Stepwise changes to a nanobody modelled against a Sphingobium LysR family transcriptional regulator

Target, a LysR family transcriptional regulator from Sphingobium: MQLLHDFRPNYFGDAMRKKVPEAPNPRPPIRQFNAGWLESFLKVAETRHFTQASEALGWHRSNVKRDIMALEKWLGRVLFYDHVSLRLTDDGKIFQSDAVKMLDLLKQSRAPIRTPAK

Starting nanobody, numbered sequentially like the target: QVQLQESGGGLVQPGGSLRLSCAASGSTISNHYMGWYRQVPGKERELVATITPDSVTYFADSARGRFTISRGNAKNTVYLQMNNLKPEDTAVYYCWSTDAFGDEEKTWGQGTQVTVSS

The two are predicted to dock like this:
Amino acid sequence: MQLLHDFRPNYFGDAMRKKVPEAPNPRPPIRQFNAGWLESFLKVAETRHFTQASEALGWHRSNVKRDIMALEKWLGRVLFYDHVSLRLTDDGKIFQSDAVKMLDLLKQSRAPIRTPAK
Amino acid sequence: QVQLQESGGGLVQPGGSLRLSCAASGSTISNHYMGWYRQVPGKERELVATITPDSVTYFADSARGRFTISRGNAKNTVYLQMNNLKPEDTAVYYCWSTDAFGDEEKTWGQGTQVTVSS
């Protein structure tokens, strides 16, 4: 049961990558990561249509597709079963949770500074 | 435009191996998402494997660890190596392709029969 396997990341691992699979080739540097890829990915996952995602983002459909390809390459993971159905793979579901948390942290960092709860 | 032709299917005993090929013509596949679905009569097609233009791969649980997928862009061909075959792997295997920058539609091959029987 593939879905059951996907929901085992530990509590802290969801917001910060805790587990890193062993990679045979050098990973792309973190500086090459583009936060805009997260926005494209999450909108495509939500709408399941490139055109609808493009309209919602104000971003050309071809650029949304390039963002998805770049994200998959950087992660080394396939996020959608195919680009017609746009159903998330198990890796895609895990990353969707991580992507939401990453964007939330970025939003919090742009908000007025507050004393954090201990 | 792209036309796909599968080959390499056949009858094999449990524990055996087969290598399926998907030869593409009419268009190069270097910017295509490629993959394999399989279908048992009376059931819906199920994903077996996907490979991205950048050679990132995904496998369904039923295939993970036993199958590998690769692309030979110079030969305009995608391969599915199937090891440790089981009777449950008996199906018609279909190659599919989607141009990453074209219309959101799959092109399918004609299928090749794989039969795993004692």
């Amino acid at each position: 049961m593939q879905l059951l396997h996907d929901f085992r990341p530990n509590y802290f691992g969801d917001a910060m990558r805790k587990k890193v699979p062993e990679a045979p080739n050098p990973r792309p540097p973190i500086r090459q990561f583009n936060a805009g890829w997260l926005e494209s990915f999450l909108k495509v996952a939500e709408t399941r249509h490139f055109t609808q995602a493009s309209e919602a983002l104000g971003w050309h459909r071809s650029n949304v597709k390039r963002d998805i390809m770049a994200l998959e390459k950087w992660l080394g993971r396939v996020l959608f079963y195919d680009h017609v159905s746009l159903r998330l793979t198990d890796d895609g579901k895990i990353f969707q949770s991580d992507a939401v948390k990453m964007l939330d942290l970025l939003k919090q960092s742009r908000a007025p500074i507050r004393t954090p709860a201990k | 435009q792209v036309q796909l032709q599968e080959s390499g299917g056949g009858l094999v005993q449990p524990g055996g191996s087969l290598r399926l090929s998907c030869a593409a013509s009419g268009s190069t596949i270097s910017n295509h998402y490629m993959g394999w679905y399989r279908q048992v009569p009376g059931k819906e097609r199920e994903l077996v494997a996907t490979i991205t233009p950048d050679s990132v791969t995904y496998f369904a649980d039923s295939a993970r660890g036993r199958f590998t997928i690769s692309r030979g862009n110079a030969k305009n061909t995608v391969y599915l190596q199937m090891n440790n075959l089981k009777p449950e792997d008996t199906a018609v295997y279909y190659c599919w392709s989607t141009d990453a920058f074209g219309d959101e539609e799959k092109t399918w091959g004609q299928g090749t029969q794989v039969t795993v029987s004692s």

All structures and all effects on binding described here were computed, and none was measured.

In step 1, the binder's tyrosine 33, in CDR1, was changed to leucine, and predicted binding was greatly reduced. Tyr33 had packed against the target's Met69, Glu72 and His83 and hydrogen-bonded to Glu72 and His83. Leucine has neither the ring nor the hydroxyl for this role, and the variant could not be placed reliably on the target. The starting design remained the running best.

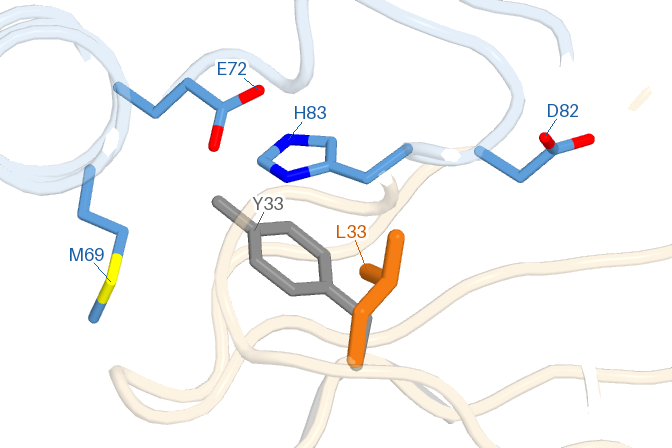
Tyrosine 33 (gray) to leucine (orange), overlaid on the earlier pose, with target Met69, Glu72, Asp82 and His83 (blue). Each close-up shows one of several predicted models, with close polar atoms joined by dashes; the discussion ignores those that don't recur across predictions.

Step 2 changed glycine 102, in CDR3, to arginine, and the variant was predicted to bind much more tightly, becoming the running best. The backbone hydrogen bond to the target's Lys65 passed from Gly102 to the binder's Phe101, and the binder's Glu104 left target Phe50. Arg102 itself only grazed Lys65, so its contacts did not explain the gain. Replacing a flexible glycine may have altered the loop's shape.

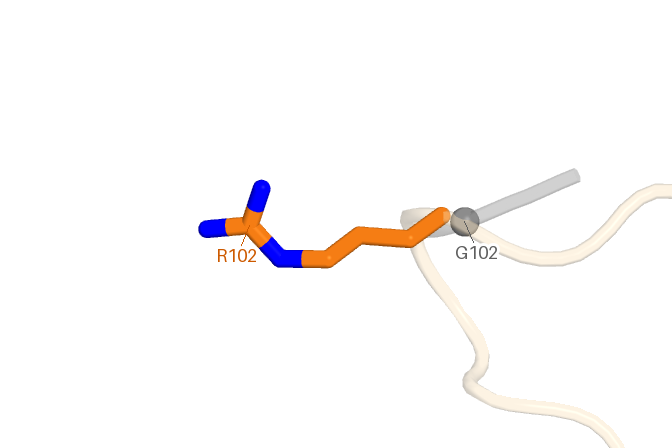
Glycine 102 to arginine, with the old binder overlaid on the new pose and no target residue near enough to draw.

Step 3 changed threonine 57, in CDR2, to phenylalanine and phenylalanine 101, in CDR3, to leucine. Predicted binding was improved, and both were carried forward. Position 57 made only marginal contact with target Val78 before and after. Leu101 kept the backbone hydrogen bond to target Lys65 and packed against Lys65 and Arg66, where phenylalanine had covered Arg66 and Met69. The binder's Tyr58 also moved off target Tyr81. Neither change could be credited alone.

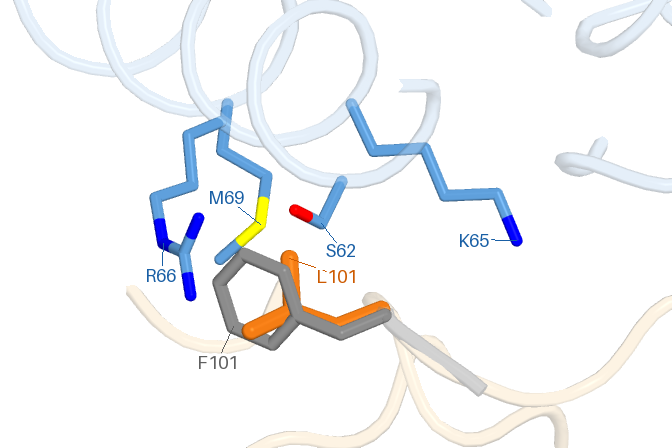
Phenylalanine 101 to leucine, with target Ser62, Lys65, Arg66 and Met69.

Step 4 combined aspartate 54 to glycine, in CDR2, with lysine 106 to arginine, in CDR3, and was strongly disfavored by the calculation. Glycine gave up the packing and salt bridge that Asp54 had made with target Lys73. Arg106 preserved the salt bridge to target Asp82 but no longer packed against Val84. The binder's Leu101 lost its hydrogen bond to Lys65, while Tyr58 regained target Tyr81. Both changes were discarded.

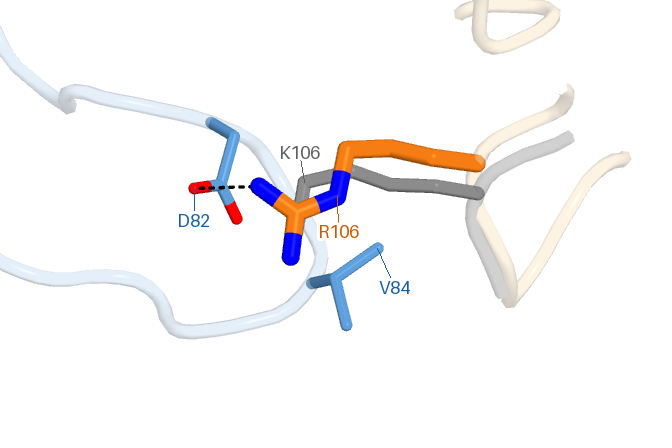
Lysine 106 to arginine, with target Asp82 and Val84.

In step 5, tyrosine 58, in CDR2, was changed to serine and arginine 102 to threonine, and the variant underperformed the running best in silico. Tyr58 had spanned the target's Val78 and Thr89, whereas the short serine reached only Val78. Thr102, like arginine, merely brushed target Lys65. The lost ring packing was a plausible cause, although the changes were not separated.

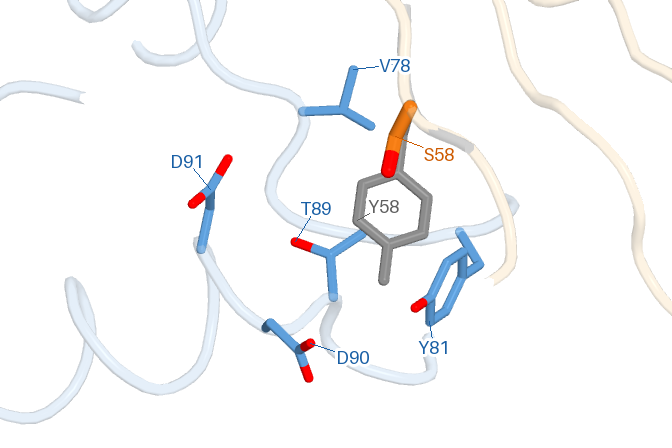
Tyrosine 58 to serine, with target Val78, Tyr81, Thr89 and Asp90.

Step 6 changed serine 55, in CDR2, to glycine, and predicted binding was essentially unchanged. Neither residue made a lasting contact with the target, which probably accounted for the tolerance. The running best kept Ser55.

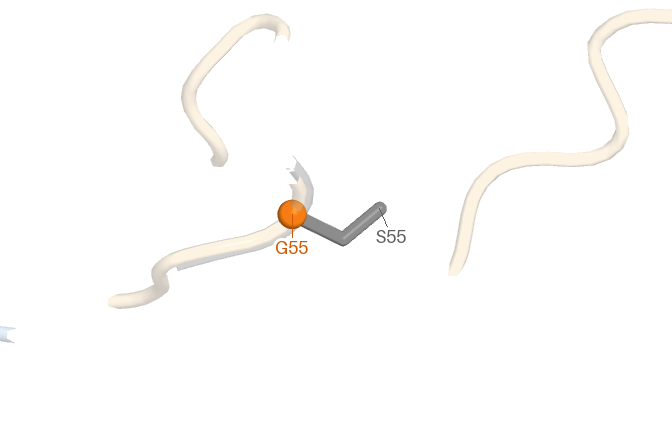
Serine 55 to glycine, with the old binder overlaid on the new pose and no target residue within drawing range.

Step 7 paired aspartate 54 to glycine with lysine 106 to tyrosine, which was predicted to be highly damaging. The changes removed the charges that had formed salt bridges with the target's Lys73 and Asp82, respectively. No dependable pose emerged, so the new contacts could not be assessed, and the pair was dropped.

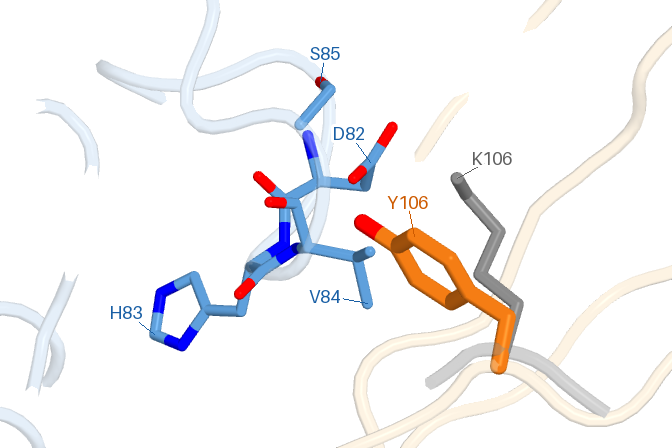
Lysine 106 to tyrosine, overlaid on the earlier pose, with target Asp82, His83, Val84 and Ser85.

In step 8, lysine 106 alone was changed to leucine, which was predicted to be advantageous and gave a new running best. Leu106 still packed against target Asp82 and Val84, but without the salt bridge. Elsewhere, the binder's Tyr58 gained a hydrogen bond to the backbone of target Asp90, and Tyr33 lost its bond to target His83. Nonpolar packing seemed to matter more here than charge pairing, perhaps because burying a charge carries a cost.

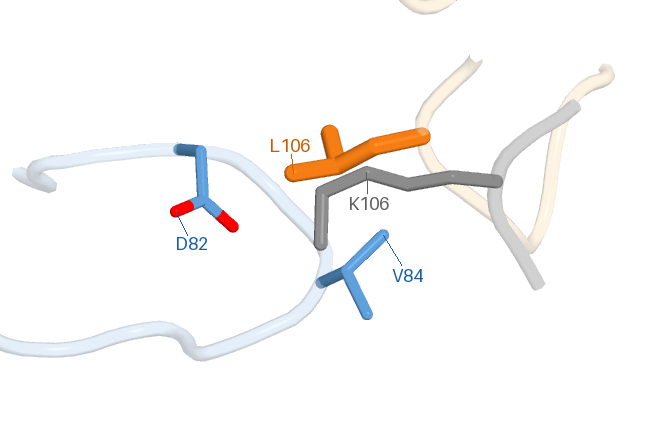
Lysine 106 to leucine, with target Asp82 and Val84.

Step 9 changed aspartate 54 to glycine and leucine 106 to isoleucine, and the variant was predicted to bind much more weakly. Gly54 again lost hold of target Lys73, while Ile106 retained the packing on Asp82 and Val84. The binder's Tyr58 lost its bond to target Asp90, and Leu101 stopped packing against Lys65. Neither change was kept.

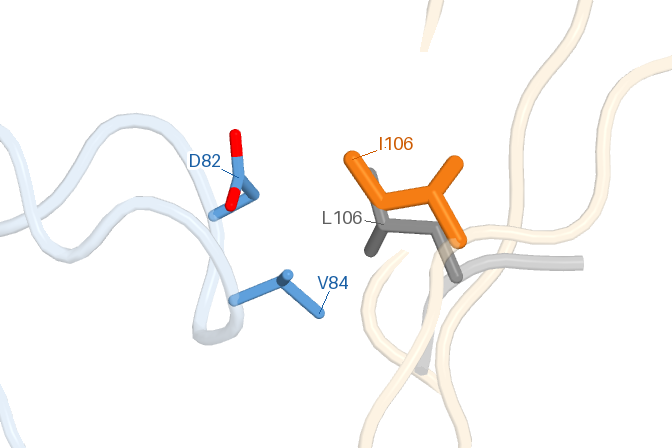
Leucine 106 to isoleucine, with target Asp82 and Val84.

Step 10 changed only aspartate 54 to glycine, and predicted binding was reduced, leaving the running best in place. The packing and salt bridge with target Lys73 disappeared with no other shift in contacts, which suggested that the acidic side chain was useful in itself. The loss was smaller than in step 9, so the β-branched isoleucine had probably added to the damage there.

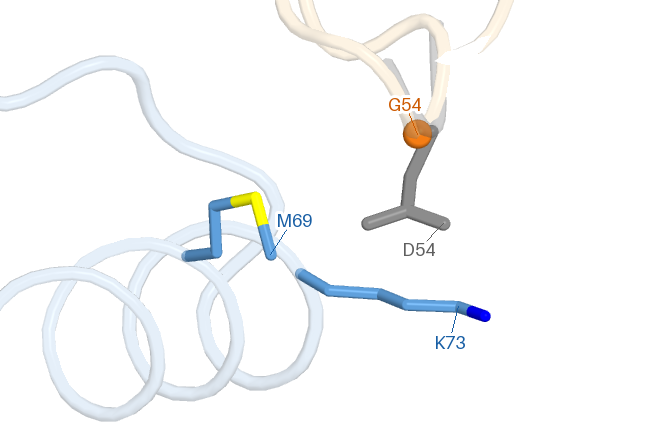
Aspartate 54 to glycine, with target Met69 and Lys73.

In step 11, asparagine 31, in CDR1, was changed to arginine, which was predicted to be tolerated but brought no clear gain and was not retained. Asn31 had only skimmed target Met69, and arginine found no consistent partner, as might be expected at the rim of an interface.

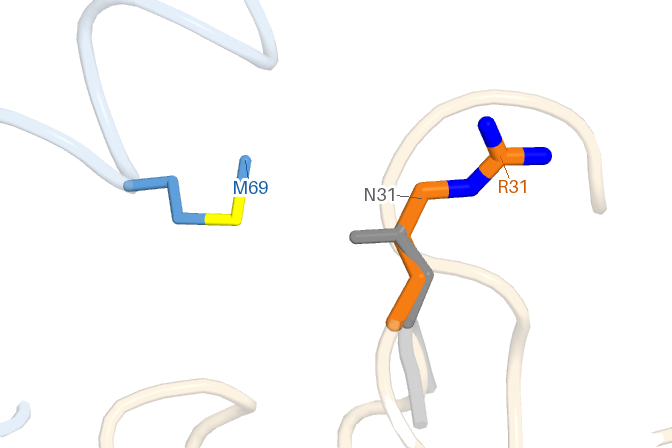
Asparagine 31 to arginine, with target Met69.

Step 12 combined aspartate 54 to glycine with glutamate 105 to valine, in CDR3, and was disfavored by the calculation. The salt bridge to target Lys73 was lost once more, and position 105 stayed in only faint contact with target Val84. The binder's Leu101 gained packing on Met69, while Tyr58 lost its bond to Asp90. The outcome resembled that of Gly54 alone, with no evident rescue by valine, and the pair was set aside.

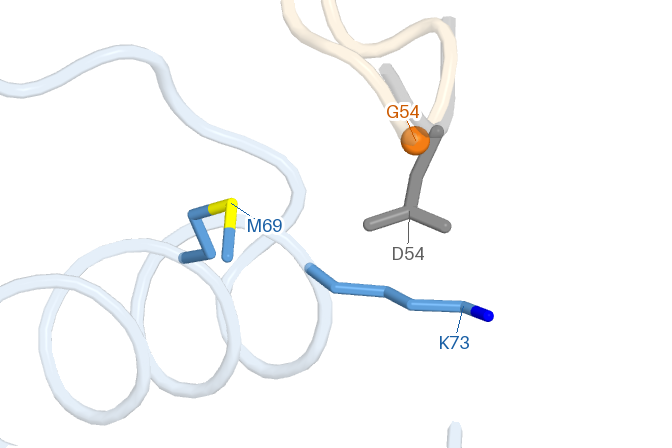
Aspartate 54 to glycine, beside target Met69 and Lys73.

Step 13 changed threonine 50 to leucine and tyrosine 58 to histidine, both in CDR2, and the variant was predicted to bind more weakly than the running best. Leu50 packed against target Val78 and Tyr81 but lacked threonine's hydrogen bond to the Tyr81 backbone. His58 kept the packing on Val78 and Thr89 but not the bond to the Asp90 backbone. Hydrogen bonds from the binder's Tyr37 to Asp82 and from its Asp103 backbone to Lys65 also vanished. The two hydroxyls may have helped to align the binder, but their contributions were not resolved.

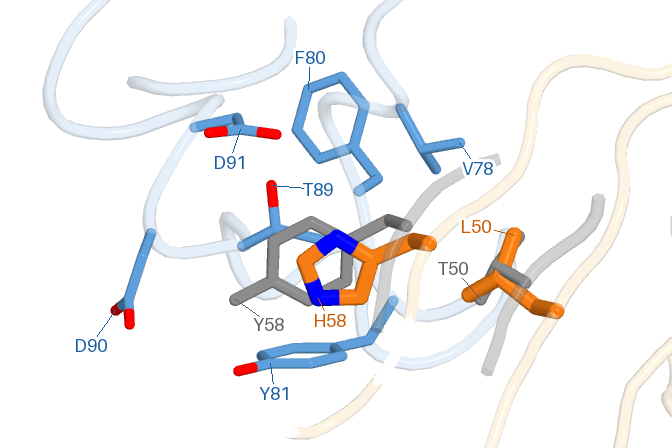
Threonine 50 to leucine and tyrosine 58 to histidine, with target Val78, Tyr81, Thr89 and Asp90.

In step 14, tyrosine 33 was changed to threonine, which underperformed by a wide margin in silico and was rejected. Tyr33 had hydrogen-bonded to target Glu72 and packed against Glu72 and His83, whereas threonine scarcely reached His83. The binder's Tyr58 lost its bond to Asp90, and Leu101 gained packing on Met69. Together with step 1, this suggested that neither a nonpolar chain nor a short hydroxyl could replace a hydroxyl held out on an aromatic ring.

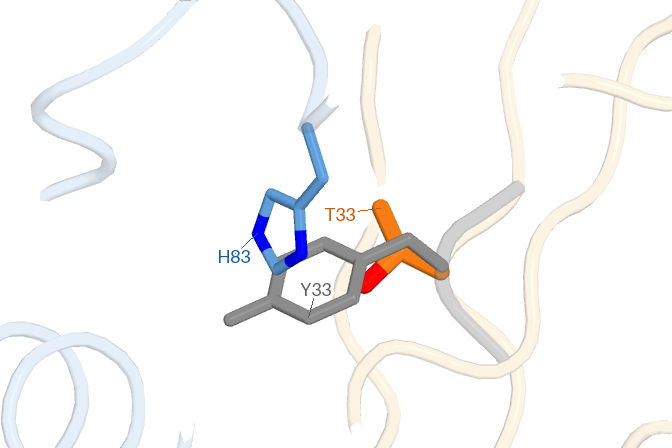
Tyrosine 33 to threonine, with target His83 and the old binder overlaid on the new pose.

Step 15 changed valine 56, in CDR2, to asparagine, and predicted binding was sharply reduced, so valine stayed. Val56 had rested against the target loop formed by Gly76, Arg77 and Val78, which asparagine touched only lightly. The binder's Asp54 lost its salt bridge to Lys73 and Asp103 its backbone bond to Lys65, although Leu101 gained Met69. A polar amide apparently fitted this patch poorly and unsettled other contacts.

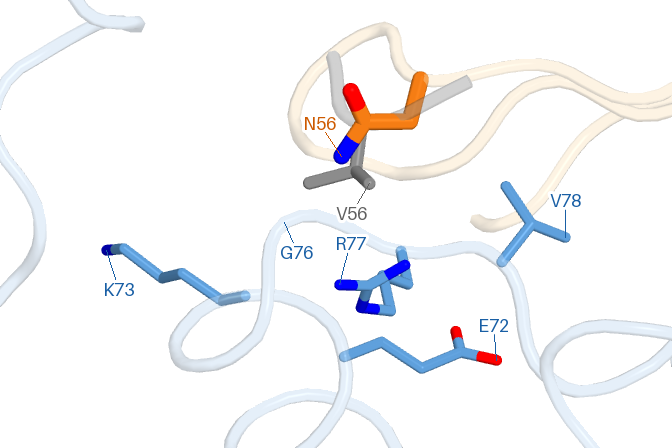
Valine 56 to asparagine, with target Lys73, Gly76, Arg77 and Val78.

Step 16 changed leucine 106 to phenylalanine, which left predicted binding about the same and was not adopted. The ring packed against target Asp82 and Val84, as leucine had. The binder's Glu104 gained packing on target Phe50 and Lys65, while Tyr58 lost its bond to Asp90 and Ala100 left Met69. These shifts may have offset one another.

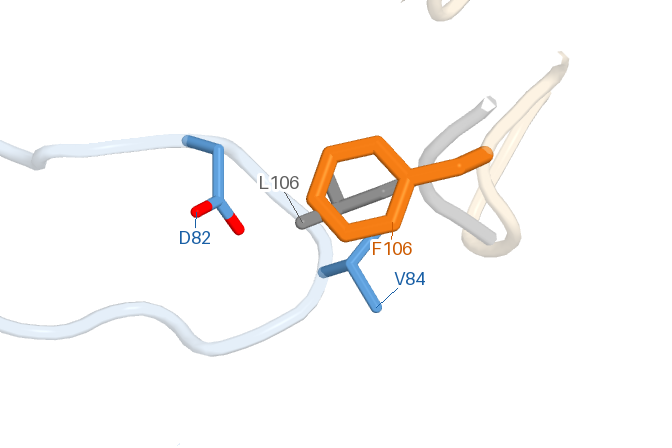
Leucine 106 to phenylalanine, with target Asp82 and Val84.

The overall best was the design from step 8, carrying Phe57, Leu101, Arg102 and Leu106. It had a confidently modelled interface and was predicted to bind much more tightly than the starting nanobody.

Final sequence: QVQLQESGGGLVQPGGSLRLSCAASGSTISNHYMGWYRQVPGKERELVATITPDSVFYFADSARGRFTISRGNAKNTVYLQMNNLKPEDTAVYYCWSTDALRDEELTWGQGTQVTVSS

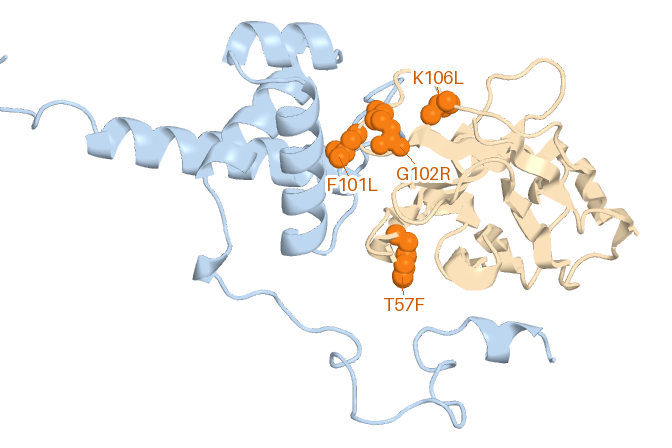
The final complex, with the target in pale blue, the binder in pale orange and the changed side chains as orange spheres.

For this target, the predictions favored a binder with tyrosine at 33 to engage target Glu72 and His83, an acidic residue at 54 facing target Lys73, and a compact nonpolar residue at 56 against the target's Gly76 to Val78 loop. They favored leucine, or about equally phenylalanine, at 106 over target Asp82 and Val84, and arginine over glycine at 102, for reasons that remained unclear. Evidence from paired changes supported Thr50 and Tyr58, which bonded to the target backbone, and the combination of Phe57 with Leu101. The binder's Tyr37 and Trp96 on target Asp82, and its Glu104 between target Arg61 and Lys65, also contributed to the modelled interface but were never varied. Binder positions 31 and 55 each tolerated the substitution tried. The calculations argued against smaller residues at 33, glycine at 54, a polar amide at 56 and, less directly, isoleucine at 106.